The target is the Nmd3 N-terminal domain-containing protein from Candidatus Woesearchaeota archaeon, given here as a chain that may be one domain of it and is rich in lysine and arginine. The binder is a nanobody, a single antibody domain that usually meets its target through three loops, CDR1, CDR2 and CDR3. Both chains are numbered sequentially from the first residue shown, so the numbers do not follow an antibody scheme.

Target sequence: MQKQHNAEYFEAIIQIRPLNKEVIEYVFDLIKKRRDVFVSKTNFEKYGCDIYISDQRYAKSIGKRLKARFKGGILKKSMKLHSYSRIKSKKIYRVTICFRYENENQKDL

Starting nanobody: QVQLVESGGGLVQAEGSLRLSCLVSGDIFSAYELGWYRQAPGKQREFVARIITESYIQYADSVRGRFTISKDNSKKTLYLQMGSLQPEDTAVYYCRLFLDSGYWGQGTQVTVSS

In silico complex, binder last:
Amino acid sequence: MQKQHNAEYFEAIIQIRPLNKEVIEYVFDLIKKRRDVFVSKTNFEKYGCDIYISDQRYAKSIGKRLKARFKGGILKKSMKLHSYSRIKSKKIYRVTICFRYENENQKDL
Amino acid sequence: QVQLVESGGGLVQAEGSLRLSCLVSGDIFSAYELGWYRQAPGKQREFVARIITESYIQYADSVRGRFTISKDNSKKTLYLQMGSLQPEDTAVYYCRLFLDSGYWGQGTQVTVSS
């Protein structure tokens, strides 16, 4: 199935808590490897970064890779009903992947 | 306190080139997403280009292949190299730092004459 959507389309939010340059760069390096996946929006806050991406299956894969790569990190996954398509007779979900990694050396990012 | 100052705008003939600069104050330059937006009279501000990480760059379709975004961490400066300029590129160009609700510069005018 083609992934041609408008530039604001997203299926998942990857949340990095707190801000951590190494973790964030790793996430974007992974996204870069998939030409059919794009970032529609980012929010950088004092407490973390939210990355909106176009493919929720890949977001889940990124979560697993974060857990493996950054020992001691905590991965939390949640799903939120976004809408219901009466034409398609199915629920449309958005996934949030929250990765919390407390590293004293990275707190000043 | 974060301040963004754009420069390099001006009047240029079609097919010409300009290089915009955005000086970012503070020590947060290298860690955050930076980008360029533009606003033509009577239109909504639109995305032009952004560097999300040093290895992840995005462009609007209308400028892909003609514009190049880059940054120099040592000078704390974000650049936009604009080539093959057309009258449709006429706008005020804004630099943005993506932290919290975002920080914007005051803008620099680019005018492309036919």

Every structure and every outcome described here is a computed estimate, not a measurement, and would need experiments to confirm it. The starting design has no reliably predicted placement on the target, so which of its residues touch which part of the surface cannot be said. It serves as the first parent, the design against which each candidate is compared. A candidate that ranks better replaces it.

The first candidate carries Ile52→Leu + Ser55→Trp, both in CDR2. What Ile52 and Ser55 touch in the parent is unknown. The candidate ranks worse, and the parent stays. Leu52 and Trp55 have no dependable placement either, so contacts cannot explain the result. Leucine is close to isoleucine in size, while tryptophan is far bulkier than serine, but the pair does not show which edit matters.

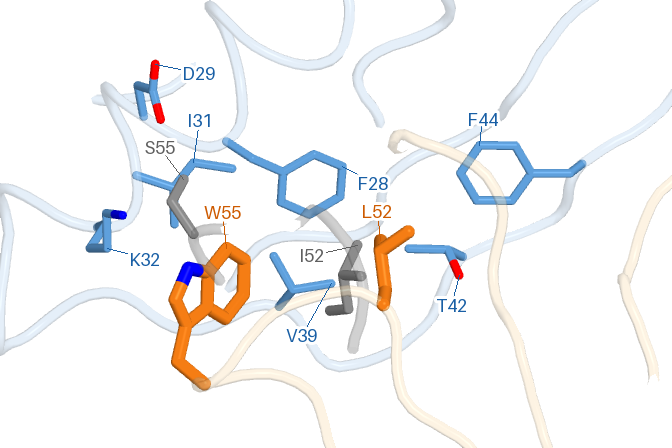
Close-up of Ile52→Leu + Ser55→Trp, with the old side chains in gray, the new ones in orange and target residues, including Phe28, Lys32 and Phe44, in blue. Only one of the repeated predictions is pictured each time, with dashes for its possible hydrogen bonds; a bond that most other predictions lack is treated as absent in the text.

The next candidate combines Arg50→Lys + Tyr56→Met in CDR2 with Leu99→Arg in CDR3. The parent again offers no trustworthy contacts for these positions. Predicted binding is weaker, so none of the three edits is kept. The candidate's own pose is equally uncertain. Arg50→Lys keeps the positive charge, Tyr56→Met gives up an aromatic ring, and Leu99→Arg swaps a greasy side chain for a charged one; the result cannot be assigned to any of them.

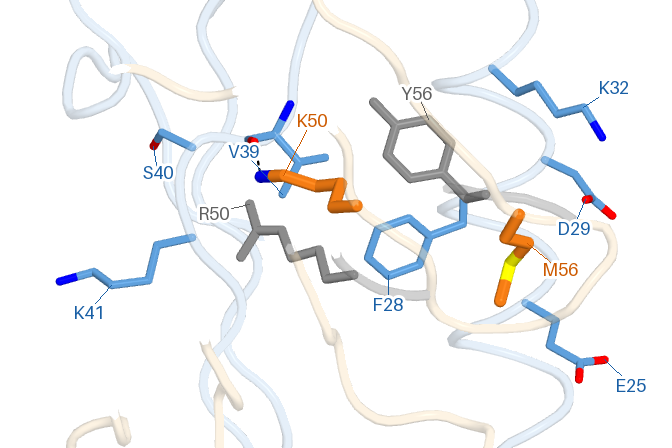
Close-up of Arg50→Lys + Tyr56→Met, with target residues including Phe28, Val39 and Ser40.

Tyr56→Gly in CDR2 + Asp100→Gly in CDR3 come next, made on the same parent, where the roles of Tyr56 and Asp100 remain unresolved. By the score this candidate is inferior, and the parent is unchanged. No reliable contacts appear. Both edits remove an entire side chain, and glycine also makes a loop more flexible, which may contribute.

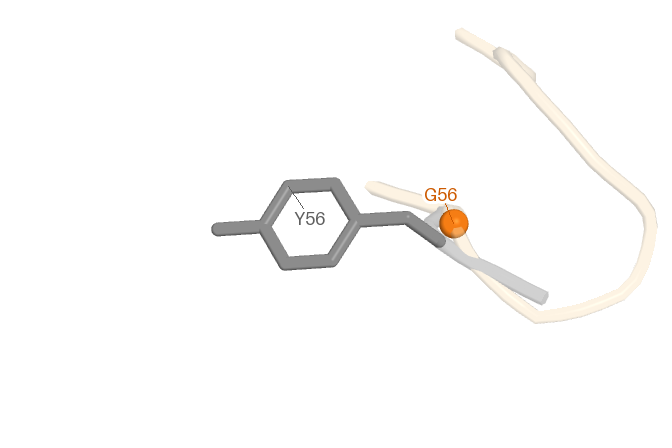
Close-up of Tyr56→Gly, with the old binder laid onto the new pose and no target residue near enough to be drawn.

Another CDR2 candidate carries Thr53→Ser + Tyr56→Trp, again with no settled contacts for the old residues. It ranks about level with the parent, which is retained. The new residues cannot be placed with confidence. Both edits are conservative in kind: serine keeps the hydroxyl of threonine, and tryptophan keeps a large aromatic surface, which may be why little changes.

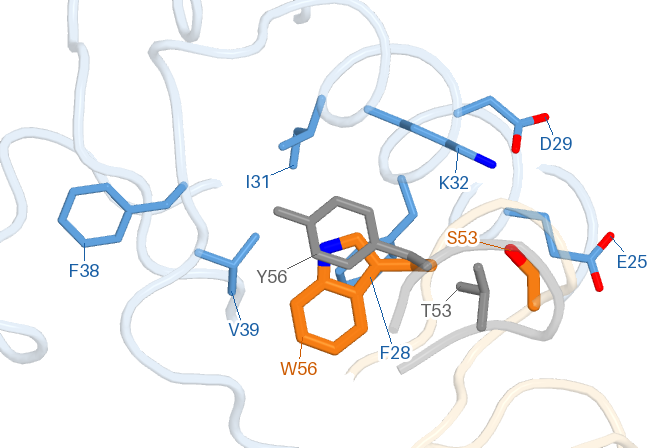
Close-up of Thr53→Ser + Tyr56→Trp, with target residues including Phe28, Lys32 and Val39.

Tyr32→Arg in CDR1 + Arg50→Lys in CDR2 are then tried together, from a parent in which neither old residue has a known partner. The candidate ranks worse and is set aside. Its pose is no clearer. Adding positive charge at position 32 could be unfavorable against a lysine-rich target, though the contacts cannot test that idea.

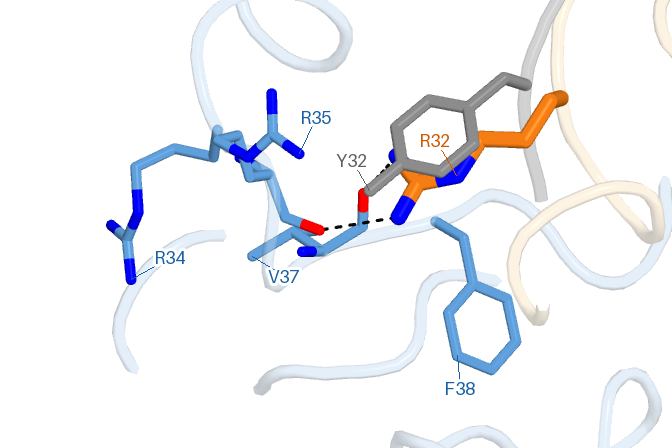
Close-up of Tyr32→Arg, with the old binder laid onto the new pose and target residues Arg34, Arg35, Val37 and Phe38.

The next candidate changes two neighbors in CDR3, Phe98→Gln + Leu99→Trp, whose contacts in the parent are unknown. Predicted binding is far stronger, and the candidate becomes the parent with both edits carried forward. Trp99 now lies against target Leu19, Phe44, Glu45 and Lys46, while Gln98 makes light contact with Thr42, Asn43 and Phe44. A broad aromatic ring plausibly suits the surface around Phe44, and a polar side chain suits the neighboring Asn43, but the two edits are not separated.

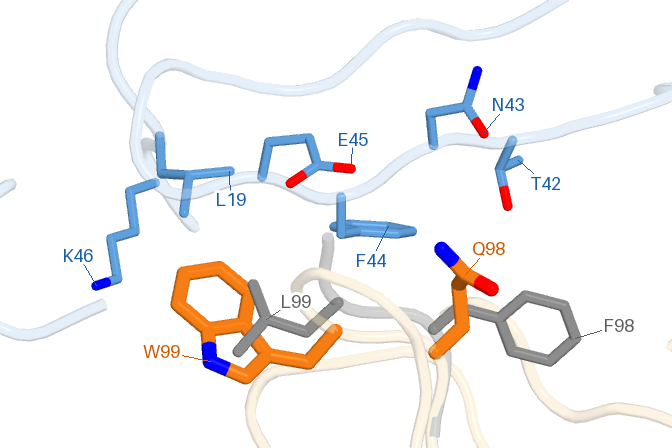
Close-up of Phe98→Gln + Leu99→Trp, with target residues including Leu19, Asn43, Phe44 and Lys46.

Tyr32→Glu in CDR1 + Ile52→Lys in CDR2 follow. In the new parent, Tyr32 packs against target Leu19 and Phe44, and Ile52 against Phe28, Thr42 and Phe44. The candidate ranks far worse, and the parent stays. Its placement is no longer reliable, so no new contacts can be read. Both edits put a charge where the parent has a side chain resting on hydrophobic target residues, a likely cost.

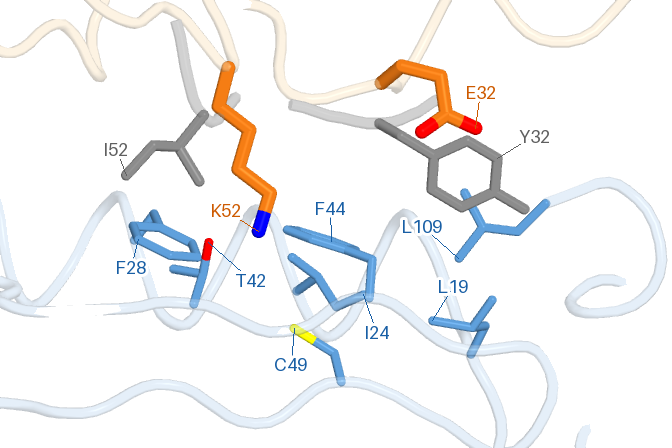
Close-up of Tyr32→Glu + Ile52→Lys, with the variant laid onto the earlier design's pose and target residues including Leu19, Phe28 and Phe44.

A further candidate has Phe29→Ser in CDR1 + Tyr56→Phe in CDR2. Phe29 has no steady contact in the parent, whereas Tyr56 packs on target Phe28, Ile31, Lys32 and Val39. The candidate is inferior by the score, so neither edit is kept. The pose shifts. Phe56 keeps Phe28, Lys32 and Val39 but loses Ile31, and the backbone of Ser29 hydrogen-bonds to Lys21. Tyr32 now meets Lys21 and Ile24, and Glu54 forms a salt bridge with Lys21, while Thr53 leaves Phe28, Ser55 loses its hydrogen bond to Asp29 and Trp99 leaves Leu19. The new contacts apparently do not repay those losses.

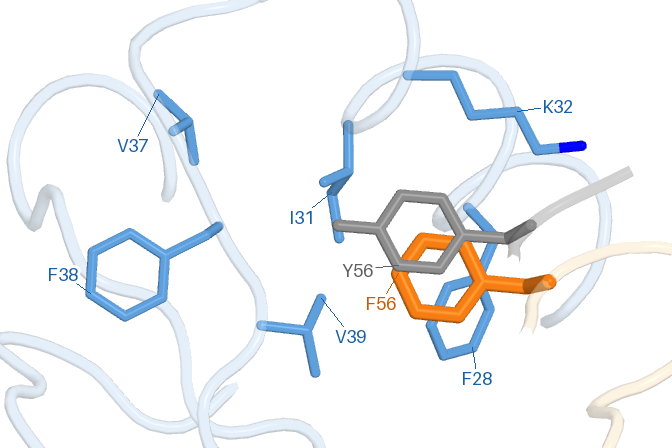
Close-up of Tyr56→Phe, with target residues including Phe28, Ile31, Lys32 and Val39.

Ala31→Leu + Ser55→Lys + Gln98→Tyr touch all three loops. In the parent, Ala31 lightly meets target Leu109, Ser55 hydrogen-bonds to Asp29 through its side chain and to Lys32 through its backbone, and Gln98 grazes Thr42, Asn43 and Phe44. Predicted binding is weaker, and the parent is unchanged. Leu31 gains packing on Leu19, Lys21 and Leu109, and Lys55 makes a salt bridge with Asp29 while keeping the backbone bond to Lys32. Tyr98 touches only Phe44, and lightly. Most local contacts look improved, so they do not explain the result.

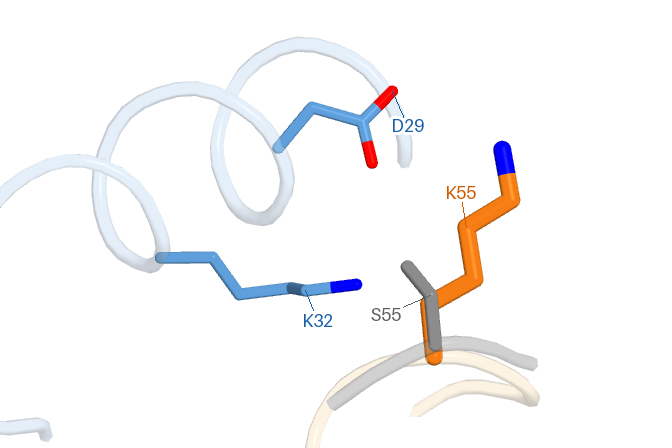
Close-up of Ser55→Lys, with target residues Asp29 and Lys32.

The next pair is Thr53→Ser in CDR2 + Ser101→Asp in CDR3. In the parent, Thr53 packs on target Phe28 and Ser101 has no steady contact. This candidate ranks better and becomes the parent, carrying both edits forward. Ser53 only brushes Ile24, Glu25 and Phe28, and Asp101 still touches nothing steadily. Glu54 gains a salt bridge with Lys21 but sits near the like-charged Glu25, while Glu33 loses its packing on Phe44 and Ser55 its bonds to Asp29 and Lys32. The contacts give no clean account; extra negative charge facing a lysine-rich target may help.

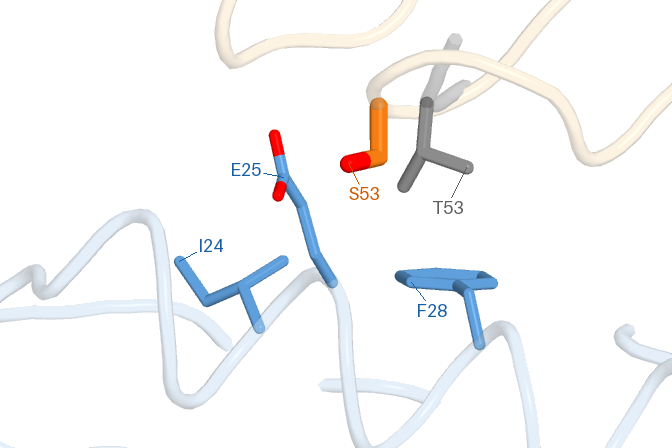
Close-up of Thr53→Ser, with target residues Ile24, Glu25 and Phe28.

Arg50→Leu + Ile52→Glu return to CDR2. Arg50 reaches the backbone of target Val39 with a side-chain hydrogen bond, and Ile52 packs on Phe28, Thr42 and Phe44. The candidate ranks far worse, leaving the parent in place. No dependable pose remains. Leucine cannot make arginine's hydrogen bond, and glutamate brings a charge to a spot between two phenylalanines; either could be damaging.

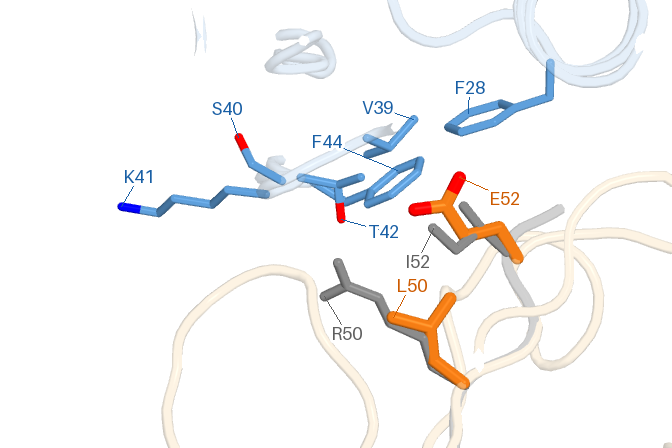
Close-up of Arg50→Leu + Ile52→Glu, with target residues including Phe28, Val39, Thr42 and Phe44.

Three CDR1 edits then arrive together, Ile28→Met + Ala31→Tyr + Tyr32→Arg. Ile28 has no steady contact in the parent, Ala31 lightly touches target Phe44, and Tyr32 packs on Leu19 and Phe44. Predicted binding is stronger, and all three edits pass into the new parent. Tyr31 packs on Lys21, Ile24 and Phe44 and hydrogen-bonds to Asp108. Arg32 keeps Phe44 but not Leu19, Met28 remains without a steady partner, and the Glu54 salt bridge with Lys21 is lost. The larger, aromatic side chain at position 31 is the likeliest source of the gain, though it is not isolated.

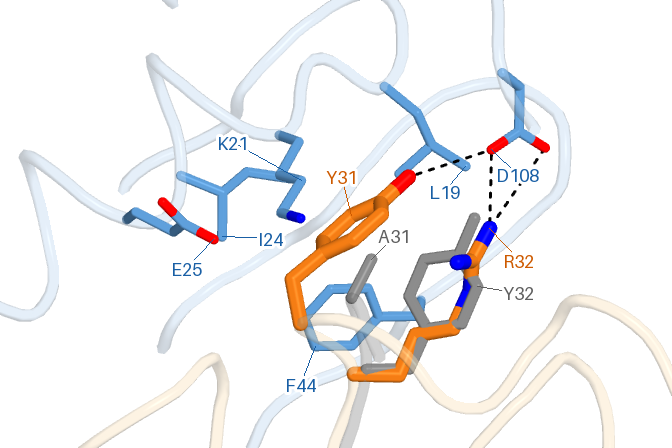
Close-up of Ala31→Tyr + Tyr32→Arg, with target residues including Lys21, Ile24, Phe44 and Asp108.

Arg32→Phe + Glu54→Arg + Trp99→Lys again span the three loops. Arg32 packs on target Phe44, Glu54 lies against the like-charged Glu25, and Trp99 covers Leu19, Phe44, Glu45 and Lys46. By the score the candidate is far inferior, and the parent holds. Phe32 still packs on Phe44, but Arg54 has no steady contact and Lys99 retains only Phe44. Arg50 also loses a hydrogen bond to the backbone of Ser40, and Gln98 its contacts with Asn43 and the Phe44 backbone. Losing tryptophan's broad surface is a plausible main cost, though three edits are mixed.

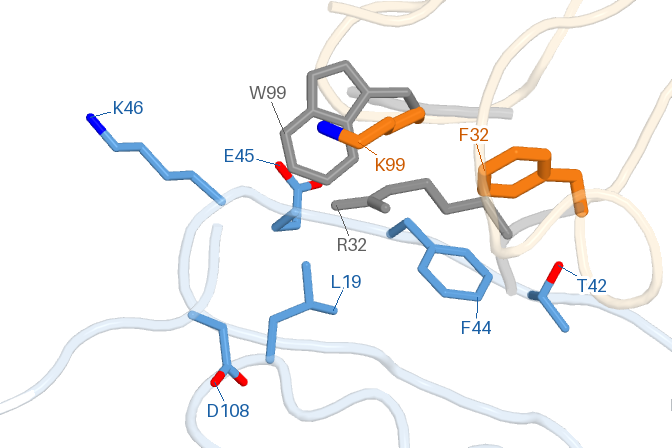
Close-up of Arg32→Phe + Trp99→Lys, with target residues including Leu19, Phe44, Glu45 and Lys46.

Tyr31→Ala in CDR1 + Gln98→Phe in CDR3 come next. Tyr31 packs on target Lys21, Ile24 and Phe44 and bonds to Asp108; Gln98 packs on and hydrogen-bonds to Asn43 and also bonds to the backbone of Phe44. The candidate ranks far worse and is dropped. Its pose cannot be trusted. Alanine is too small to replace tyrosine's contacts, and phenylalanine cannot make glutamine's side-chain hydrogen bonds, so both edits may contribute.

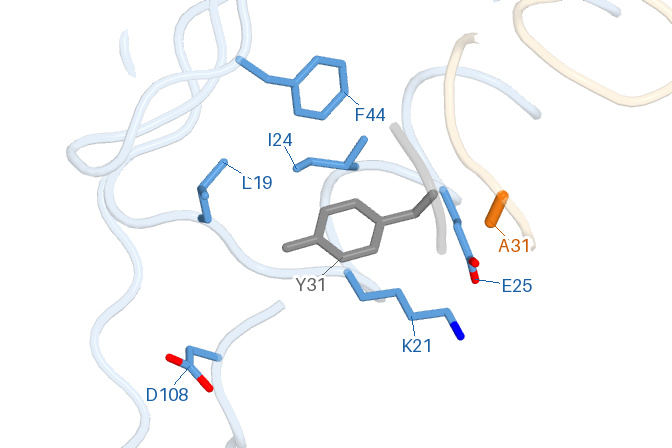
Close-up of Tyr31→Ala, with target residues including Lys21, Ile24, Phe44 and Asp108.

Ser55→Thr + Tyr56→Asn alter adjacent CDR2 positions. Ser55 hydrogen-bonds to target Lys32, while Tyr56 packs on Phe28, Ile31, Lys32 and Val39 and bonds to the backbone of Val39. Predicted binding is far weaker, and the parent remains. The candidate has no reliable placement. Asparagine is polar but lacks the aromatic ring, which probably matters here; the share due to Thr55 is unknown.

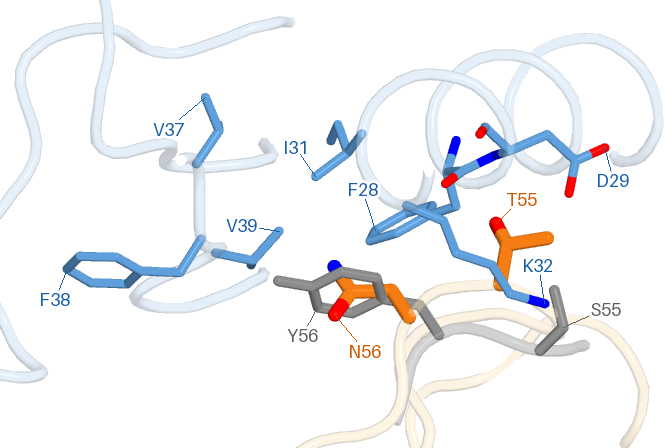
Close-up of Ser55→Thr + Tyr56→Asn, with the variant laid onto the earlier design's pose and target residues including Phe28, Lys32 and Val39.

Ser30→Ala in CDR1 + Ser53→Thr in CDR2 make another small-residue pair. Ser30 just reaches target Lys21, and Ser53 packs on Phe28. The candidate ranks far worse, so the parent keeps both serines. Ala30 has no steady contact, Thr53 still packs on Phe28, and Glu54 moves away from Glu25. These modest changes do not account for so large a drop.

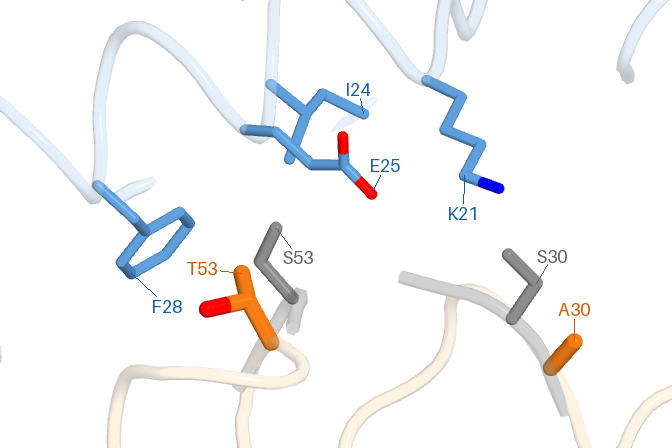
Close-up of Ser30→Ala + Ser53→Thr, with target residues Lys21, Ile24, Glu25 and Phe28.

The best design overall is therefore the parent formed by the Ile28→Met + Ala31→Tyr + Tyr32→Arg candidate, which also carries Thr53→Ser, Phe98→Gln, Leu99→Trp and Ser101→Asp. It ranks far better than the starting design, and its predicted interface is confident.

Final nanobody: QVQLVESGGGLVQAEGSLRLSCLVSGDMFSYRELGWYRQAPGKQREFVARIISESYIQYADSVRGRFTISKDNSKKTLYLQMGSLQPEDTAVYYCRLQWDDGYWGQGTQVTVSS

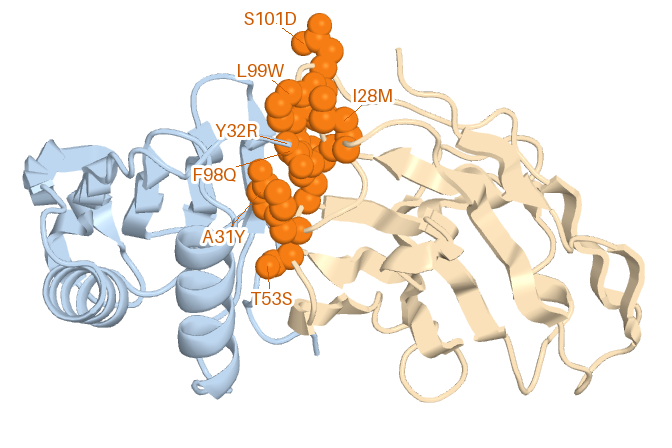
The whole final complex, with the target in pale blue, the binder in pale orange and the side chains that differ from the start as orange spheres.

The predictions favor a binder that covers target Phe28 and Phe44 with hydrophobic and aromatic side chains and hydrogen-bonds to the strand between them. At position 99 they favor tryptophan; arginine and lysine there both appear in weaker candidates. Position 98 favors glutamine, which can bond to Asn43 and the Phe44 backbone, over tyrosine or phenylalanine. Position 52 calls for isoleucine between the two phenylalanines, and charged replacements are best avoided.

Position 56 favors tyrosine: methionine, glycine, phenylalanine and asparagine all come with losses, and tryptophan is level only in a test without a reliable pose. Arginine suits position 50, where it bonds to the backbones of Val39 and Ser40; candidates with lysine or leucine rank lower. Serine is preferred at 55, and probably at 53, although the contacts do not explain why threonine should fare worse. In CDR1, tyrosine looks best at 31, while position 32 is unsettled, since arginine appears in both a weaker and a stronger candidate.

Nearly all these edits were tested in combination, so each preference is a lead for single-edit tests, not a settled rule.